Engineer: The target is an ABM domain-containing protein from Actinomycetota, possibly just one domain of it: MMATQVVRHFSSAVDPSDVDRVRRLFLEDVRPAFAGLPGCLGIELLINVTSNAGGLVDGMAMSRWESREAMDDALASRGVQEALVRITQFLRQEPVTRTFEVTA

The starting binder is a nanobody, numbered sequentially rather than by an antibody scheme: QVQLQESGGGLVQPGGSLTLSCAASGYSDNTVALGWFRQAPGKENEGVAAIFASDGSTTYADSVKGRFTISRDNAKDTVYLRMNSLKPEDTAIYYCASFGFDPPEPELKTYWGQGTQVTVSS

In silico complex, binder last:
Amino acid sequence: MMATQVVRHFSSAVDPSDVDRVRRLFLEDVRPAFAGLPGCLGIELLINVTSNAGGLVDGMAMSRWESREAMDDALASRGVQEALVRITQFLRQEPVTRTFEVTA
Amino acid sequence: QVQLQESGGGLVQPGGSLTLSCAASGYSDNTVALGWFRQAPGKENEGVAAIFASDGSTTYADSVKGRFTISRDNAKDTVYLRMNSLKPEDTAIYYCASFGFDPPEPELKTYWGQGTQVTVSS
Repeated sequence: MMATQVVRHFSSAVDPSDVDRVRRLFLEDVRPAFAGLPGCLGIELLINVTSNAGGLVDGMAMSRWESREAMDDALASRGVQEALVRITQFLRQEPVTRTFEVTA
Repeated sequence: QVQLQESGGGLVQPGGSLTLSCAASGYSDNTVALGWFRQAPGKENEGVAAIFASDGSTTYADSVKGRFTISRDNAKDTVYLRMNSLKPEDTAIYYCASFGFDPPEPELKTYWGQGTQVTVSS
């Protein structure tokens, strides 16, 4: 029986003046912390282009995994956790996370 | 559960200095970092500084870099924020924060102290 792939969404908002710095931090710290971890199929930083609320820029880190277990192991790794702490310094909203099974 | 108690806030003139302290209890192997956030009147929280449990490395907001220093005693139960060259825009409630796990949840969590007021007044 093959493991079901999952997708994780990590959503928040940042000050518009921080967008370029957050993008660089993602490329320099977040993506490398995820790259090469067992079962990581990729991670992308998404920016909302259709609406902004309260003068902030909405964004999301979206990651895809070979299995739920691979994702859970990666989230417990020191590298991922430290990268998330660095990102949290820019967040102006409590992050919202959701995990989805890929069913189609 | 981690408990955080800030102290050291107060009123200071521009150009002055203050050191904030944060006593942390309930610290565990699940703690990833300790840090400081601030909230100025009418504004959202912003991160100020953090120090990582693994290697003691630090990070700072651009607005405070070169002026503020985060440090931690070797017993790992107290975190300090030394603030020099204070400006009126540094006026805020400063919160100590702990970043860690809250088992059985696999997600990184942020725990907050009660806050201490810093006022920089000309």

Where does it sit?

Analyst: Mainly on the target's helical stretch from R78 to Q89. The binder's V32, A33, F52, F99 and L108 gather around target V85, while framework residues F37 and G47 meet target Q89. At the edges, binder D62 and E107 form salt bridges with target R21 and R8. All structures and effects here come from computation, with none measured by experiment.

Engineer: Each step modifies the template, meaning the best design so far. What do E107V, L108M and T110L do in CDR3?

Analyst: The variant is expected to be a weaker binder. Valine at 107 cannot keep the salt bridge with target R8, M108 rests on target V85 as leucine does, and position 110 has no stable contact either way. The lost charge pair is the likeliest cost, though it isn't isolated.

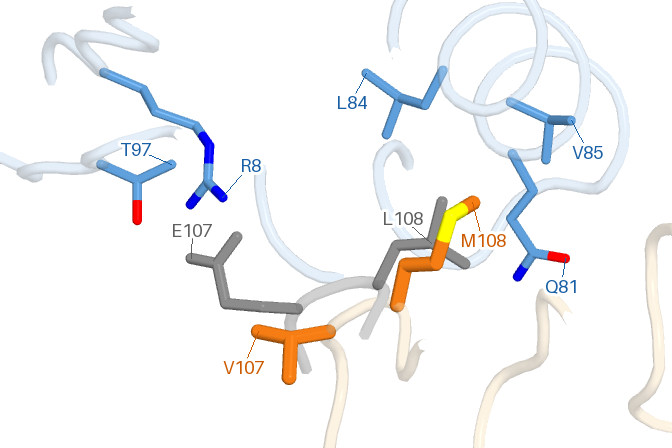
L108M and E107V near target R8, Q81 and V85, with old side chains gray, new ones orange and target residues blue. Dashes in these pictures mark polar contacts in a single prediction; a bond that most other predictions lack is treated as absent in the text.

Engineer: Next, S57N in CDR2, with F99P and F101P in CDR3?

Analyst: They are predicted to be severely damaging, and the model cannot place the binder reliably. In the template, F99 covers target V85 and T88, F101 lies against Q81, and S57 only grazes R86. The prolines remove both aromatic rings and restrict the backbone, which may distort the loop.

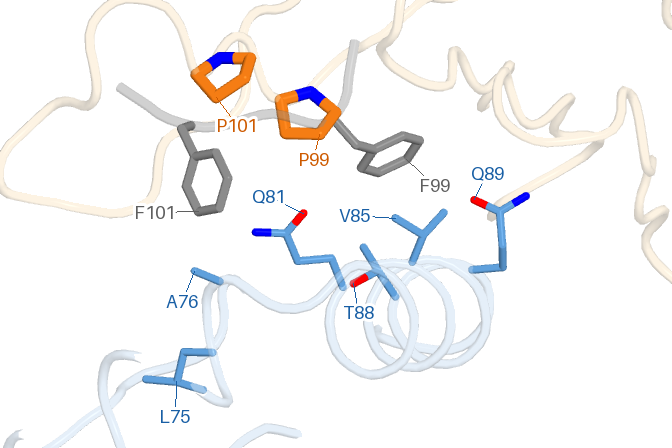
F99P and F101P, laid onto the template's pose, near target Q81, V85 and T88.

Engineer: What about F99G, F101L and E107Y?

Analyst: This variant underperforms badly in silico, with no dependable binding geometry. Glycine leaves no side chain for target V85 and T88, leucine replaces the ring beside Q81, and tyrosine lacks the charge that pairs with R8. Any of these could contribute.

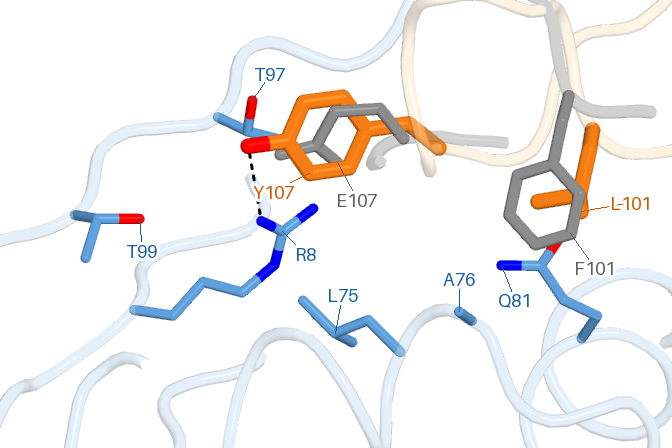
E107Y and F101L near target R8, A76 and Q81.

Engineer: And F99H with E105L, both in CDR3?

Analyst: The pair is predicted to be tolerated, leaving the template unchanged. H99 keeps target V85 but loses T88, and the backbone hydrogen bond between binder G47 and target Q89 disappears. Neither residue at 105 holds a lasting contact. A smaller, more polar ring seems adequate at 99, although the contacts don't show why those losses are harmless.

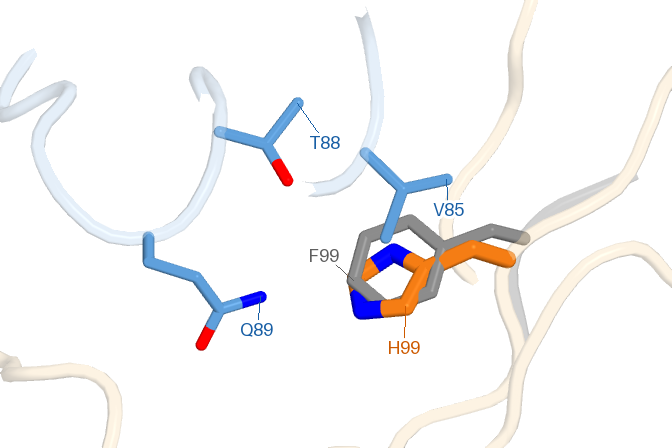
F99H near target V85, T88 and Q89.

Engineer: How do F99W and L108E fare?

Analyst: They are predicted to destabilize the complex strongly, and no trustworthy pose emerges. Both original side chains touch target V85. Tryptophan may crowd that spot, while glutamate brings a charge to a nonpolar surface, where shedding its water is costly.

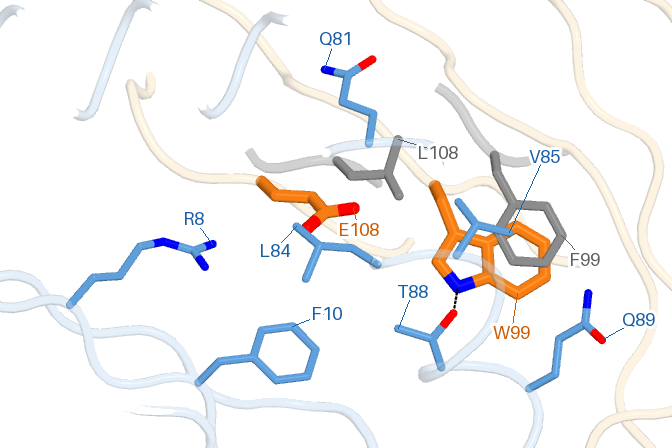
F99W and L108E near target L84, V85 and T88.

Engineer: What happens with F52Y in CDR2, plus E107S?

Analyst: The result is expected to be a much weaker binder, with its placement uncertain. F52 lies across target E82, V85 and R86, where an added hydroxyl might not fit. Serine also removes the charge facing target R8, so the tyrosine can't be blamed alone.

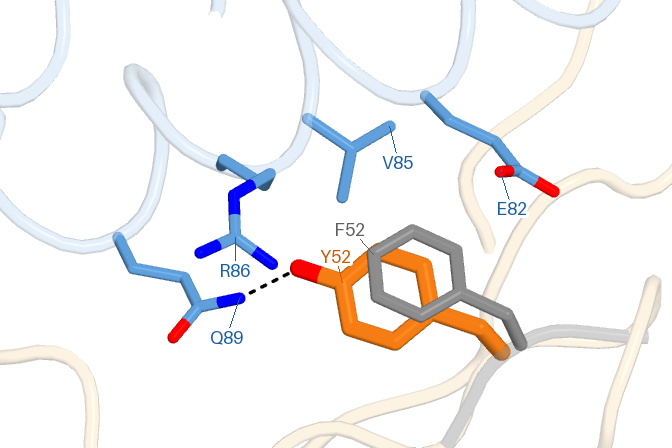
F52Y near target E82, V85 and R86.

Engineer: Suppose L108E is paired with T110Y?

Analyst: That is predicted to be highly damaging, and the binder has no well-defined position. T110 has no stable contact to lose, whereas L108 touches target V85. Both variants carrying L108E fare this way, which suggests a charge suits that spot poorly.

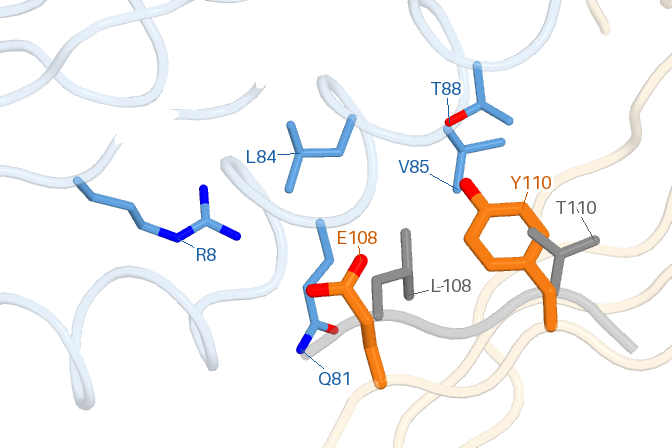
L108E and T110Y, laid onto the template's pose, near target L84, V85 and T88.

Engineer: Now A33V in CDR1, together with F52W and L108S?

Analyst: The combination underperforms by a wide margin in silico and yields no credible pose. All three original residues touch target V85. Enlarging two while making the other small and polar plausibly spoils the fit around that valine.

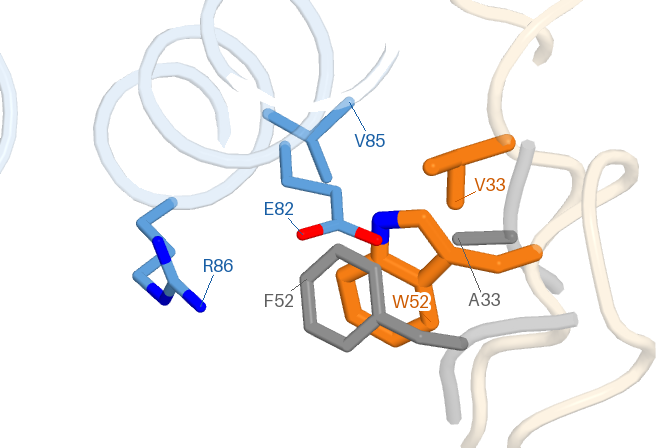
F52W and A33V near target E82, V85 and R86.

Engineer: What do F99Y, F101Y and T110R do?

Analyst: They are predicted to stabilize the complex, and this becomes the template. Y99 keeps target V85 and T88 and adds a hydrogen bond to Q89, while Y101 stays against Q81. Unlike the threonine, R110 reaches the target, touching T88 and forming a salt bridge with E94. Binder E46 also pairs with target R92. The gain probably comes from adding polar partners while preserving the packing.

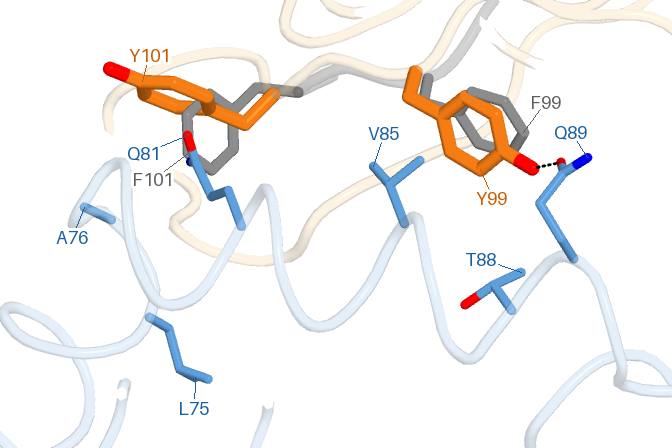
F99Y and F101Y near target Q81, V85, T88 and Q89.

Engineer: From there, Y101F and P106T in CDR3?

Analyst: They make no real difference in silico, so the template stays. F101 still meets target Q81, suggesting the hydroxyl matters little. P106 touches target D72 and L75, but threonine keeps only D72. The bridge from binder E46 to target R92 also goes, at no evident cost.

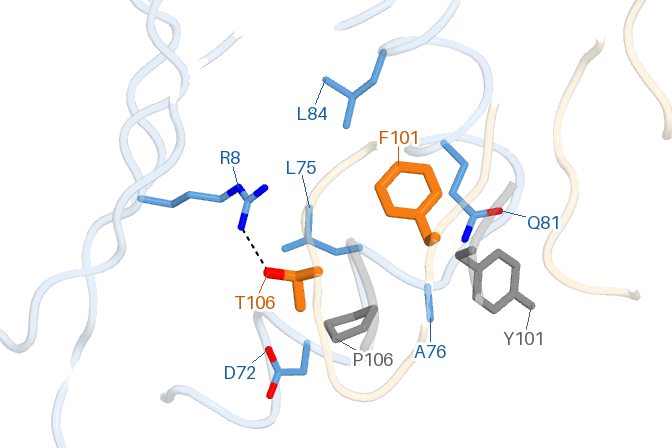
P106T and Y101F near target D72, L75 and Q81.

Engineer: And L108I with R110N?

Analyst: This design is expected to be a far weaker binder, and its pose is unresolved. Asparagine is shorter than arginine and uncharged, so it cannot supply the salt bridge to target E94. L108 lies against target Q81 in this template, and isoleucine, branching nearer the backbone, may fit differently.

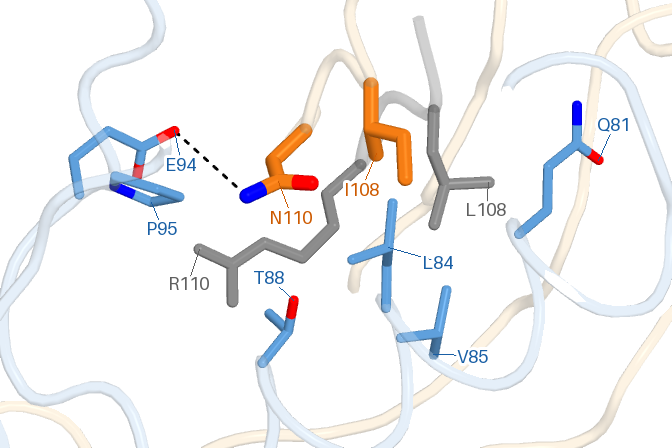
L108I and R110N near target Q81, T88 and E94.

Engineer: How about D29E in CDR1 and F52L?

Analyst: The pair is predicted to be damaging. D29 only brushes target R78, and glutamate finds no lasting partner. L52 keeps target E82 and V85 but loses R86, while binder Y99 and R110 both lose target T88. Leucine seems to cover less of the helix than the flat ring does.

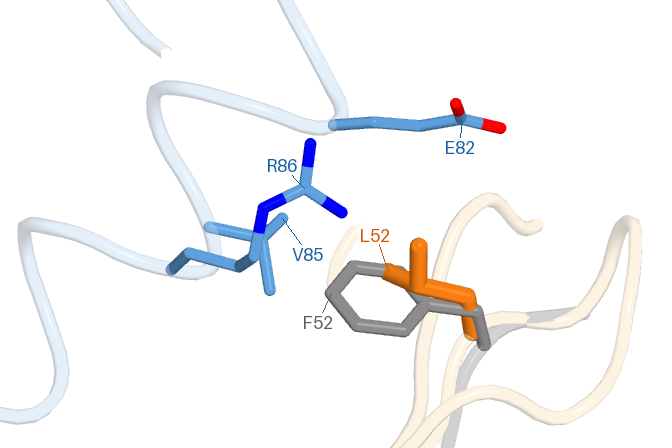
F52L near target E82, V85 and R86.

Engineer: What follows from V32Y in CDR1, Y99S and P106I?

Analyst: Together they are predicted to be tolerated, without displacing the template. S99 gives up the packing and the hydrogen bond to target Q89. Y32 extends valine's reach from target Q81 and E82 to R78 and V85, and hydrogen-bonds to Q81. I106 trades target D72 for A76, keeping L75.

Nearby, binder F52 shifts from target E82 toward Q89, S54 and D55 engage target R86, and A33 and G47 lose their contacts. The gains may offset the missing ring at 99.

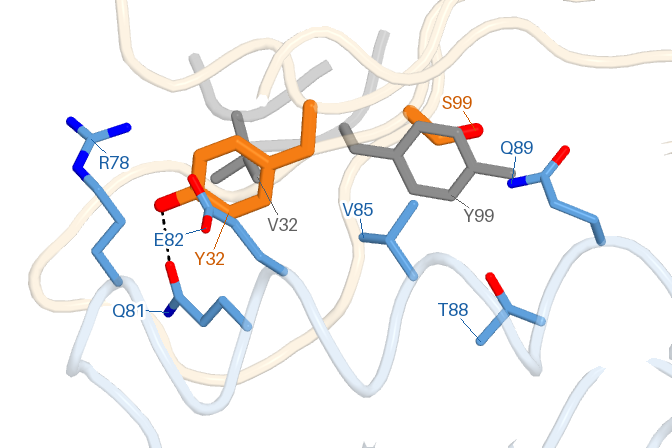
V32Y and Y99S near target R78, Q81, V85 and Q89.

Engineer: Next, Y99L and Y101R?

Analyst: They are predicted to destabilize the complex greatly. L99 still covers target V85 and T88 but cannot hydrogen-bond to Q89, and R101 leaves Q81 for A76. Binder E46 loses target R92, and new contacts from N45 to R92 and E107 to T97 don't compensate. Since other variants tolerate losing the ring at 99, the arginine at 101 is a reasonable suspect.

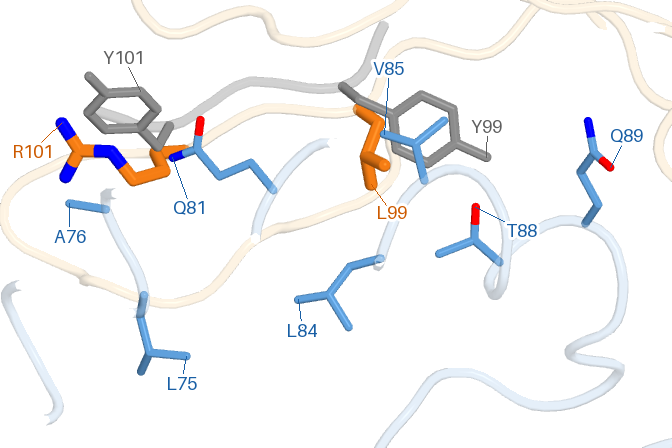
Y99L and Y101R near target A76, Q81, V85 and Q89.

Engineer: What about G100K and P106V in CDR3?

Analyst: This variant outperforms the template in silico and replaces it. Position 100 has no stable contact before or after, and V106 touches target D72 and L75 just as proline does. Binder E107 gains target T97, while the E46 bridge to target R92 is lost. The contacts explain little, though exchanging a glycine and a proline could alter the loop's preferred shape.

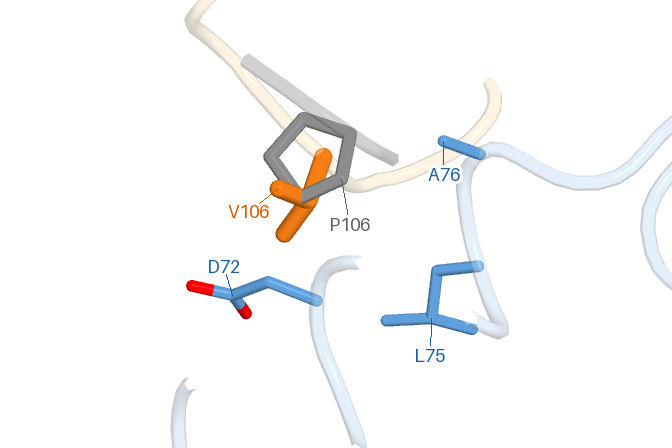
P106V near target D72, L75 and A76.

Engineer: And F52N with T58L, both in CDR2?

Analyst: They are predicted to be very damaging, leaving no convincing pose. T58 makes no lasting contact, so the likelier cause is at 52, where a small polar amide replaces the ring spanning target E82, V85 and R86.

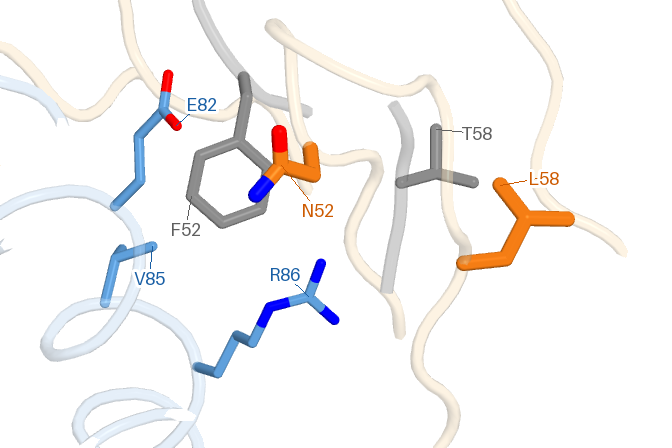
F52N near target E82, V85 and R86.

Engineer: How do F52S, Y99H and Y101F behave together?

Analyst: The variant is expected to be a much weaker binder. S52 merely skims target E82, H99 keeps V85 but loses T88 and Q89, and F101 retains A76 and Q81. Binder V106 loses target D72, and new hydrogen bonds from D29 and T31 to target R78 and from S57 to R86 don't make up the difference. H99 and F101 each appear in tolerated variants, which points toward F52S.

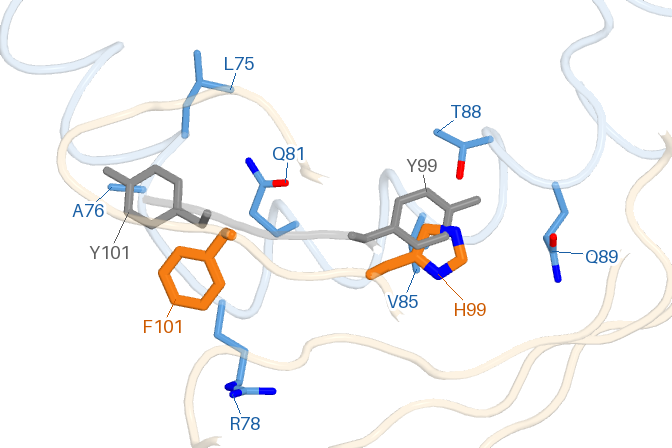
Y101F and Y99H near target A76, Q81, V85 and Q89.

Engineer: What do G35S in CDR1 and S54Y in CDR2 do?

Analyst: They are predicted to be advantageous and are carried forward. Position 35 only grazes target Q89 either way. Y54 stays against target R78 but loses serine's hydrogen bond to E82. Binder D62 gains packing against target R21, while D55 comes close to the like-charged target E82. A broad ring may suit arginine's long side chain, but the contacts don't clearly account for the gain.

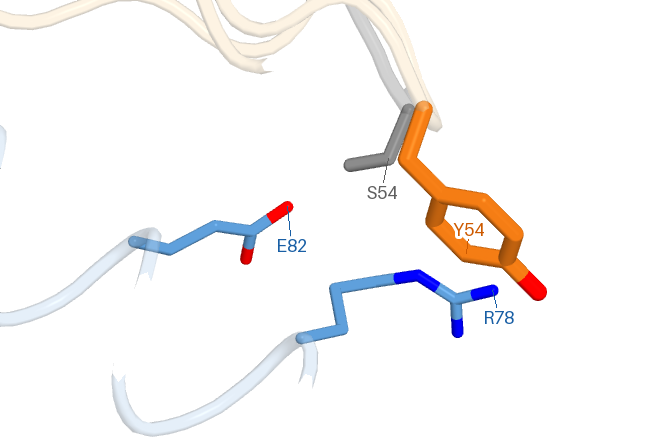
S54Y near target R78 and E82.

Engineer: Which design is best overall?

Analyst: That latest template, which carries G35S, S54Y, F99Y, G100K, F101Y, P106V and T110R: QVQLQESGGGLVQPGGSLTLSCAASGYSDNTVALSWFRQAPGKENEGVAAIFAYDGSTTYADSVKGRFTISRDNAKDTVYLRMNSLKPEDTAIYYCASYKYDPPEVELKRYWGQGTQVTVSS

It far outperforms the starting nanobody in silico, and its interface is modelled with confidence.

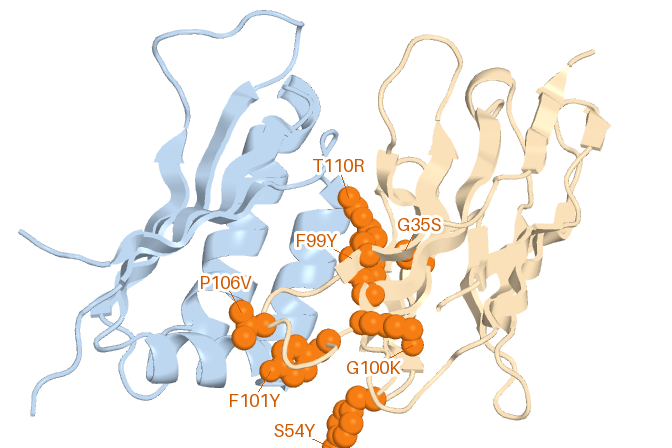
The whole final complex, with the target pale blue, the binder pale orange and side chains that differ from the start as orange spheres.

Engineer: So what does this target want from a binder?

Analyst: The predictions favor nonpolar and aromatic cover around target V85, with polar partners around it. On the binder, that means phenylalanine at 52 across target E82, V85 and R86, and tyrosine at 99 reaching Q89, although 99 accepts smaller residues in some combinations. They also favor an aromatic ring at 101 beside target Q81, and the best design has tyrosine at 54 against R78 and valine at 106 against D72 and L75.

At the edges, they favor keeping binder D62, E107 and R110 opposite target R21, R8 and E94, along with the framework contacts to target Q89. They disfavor replacing F52 or L108, removing the charge at 107 or 110, and putting prolines at 99 and 101 or arginine at 101. Because every step combines mutations, these preferences for individual positions remain inferences.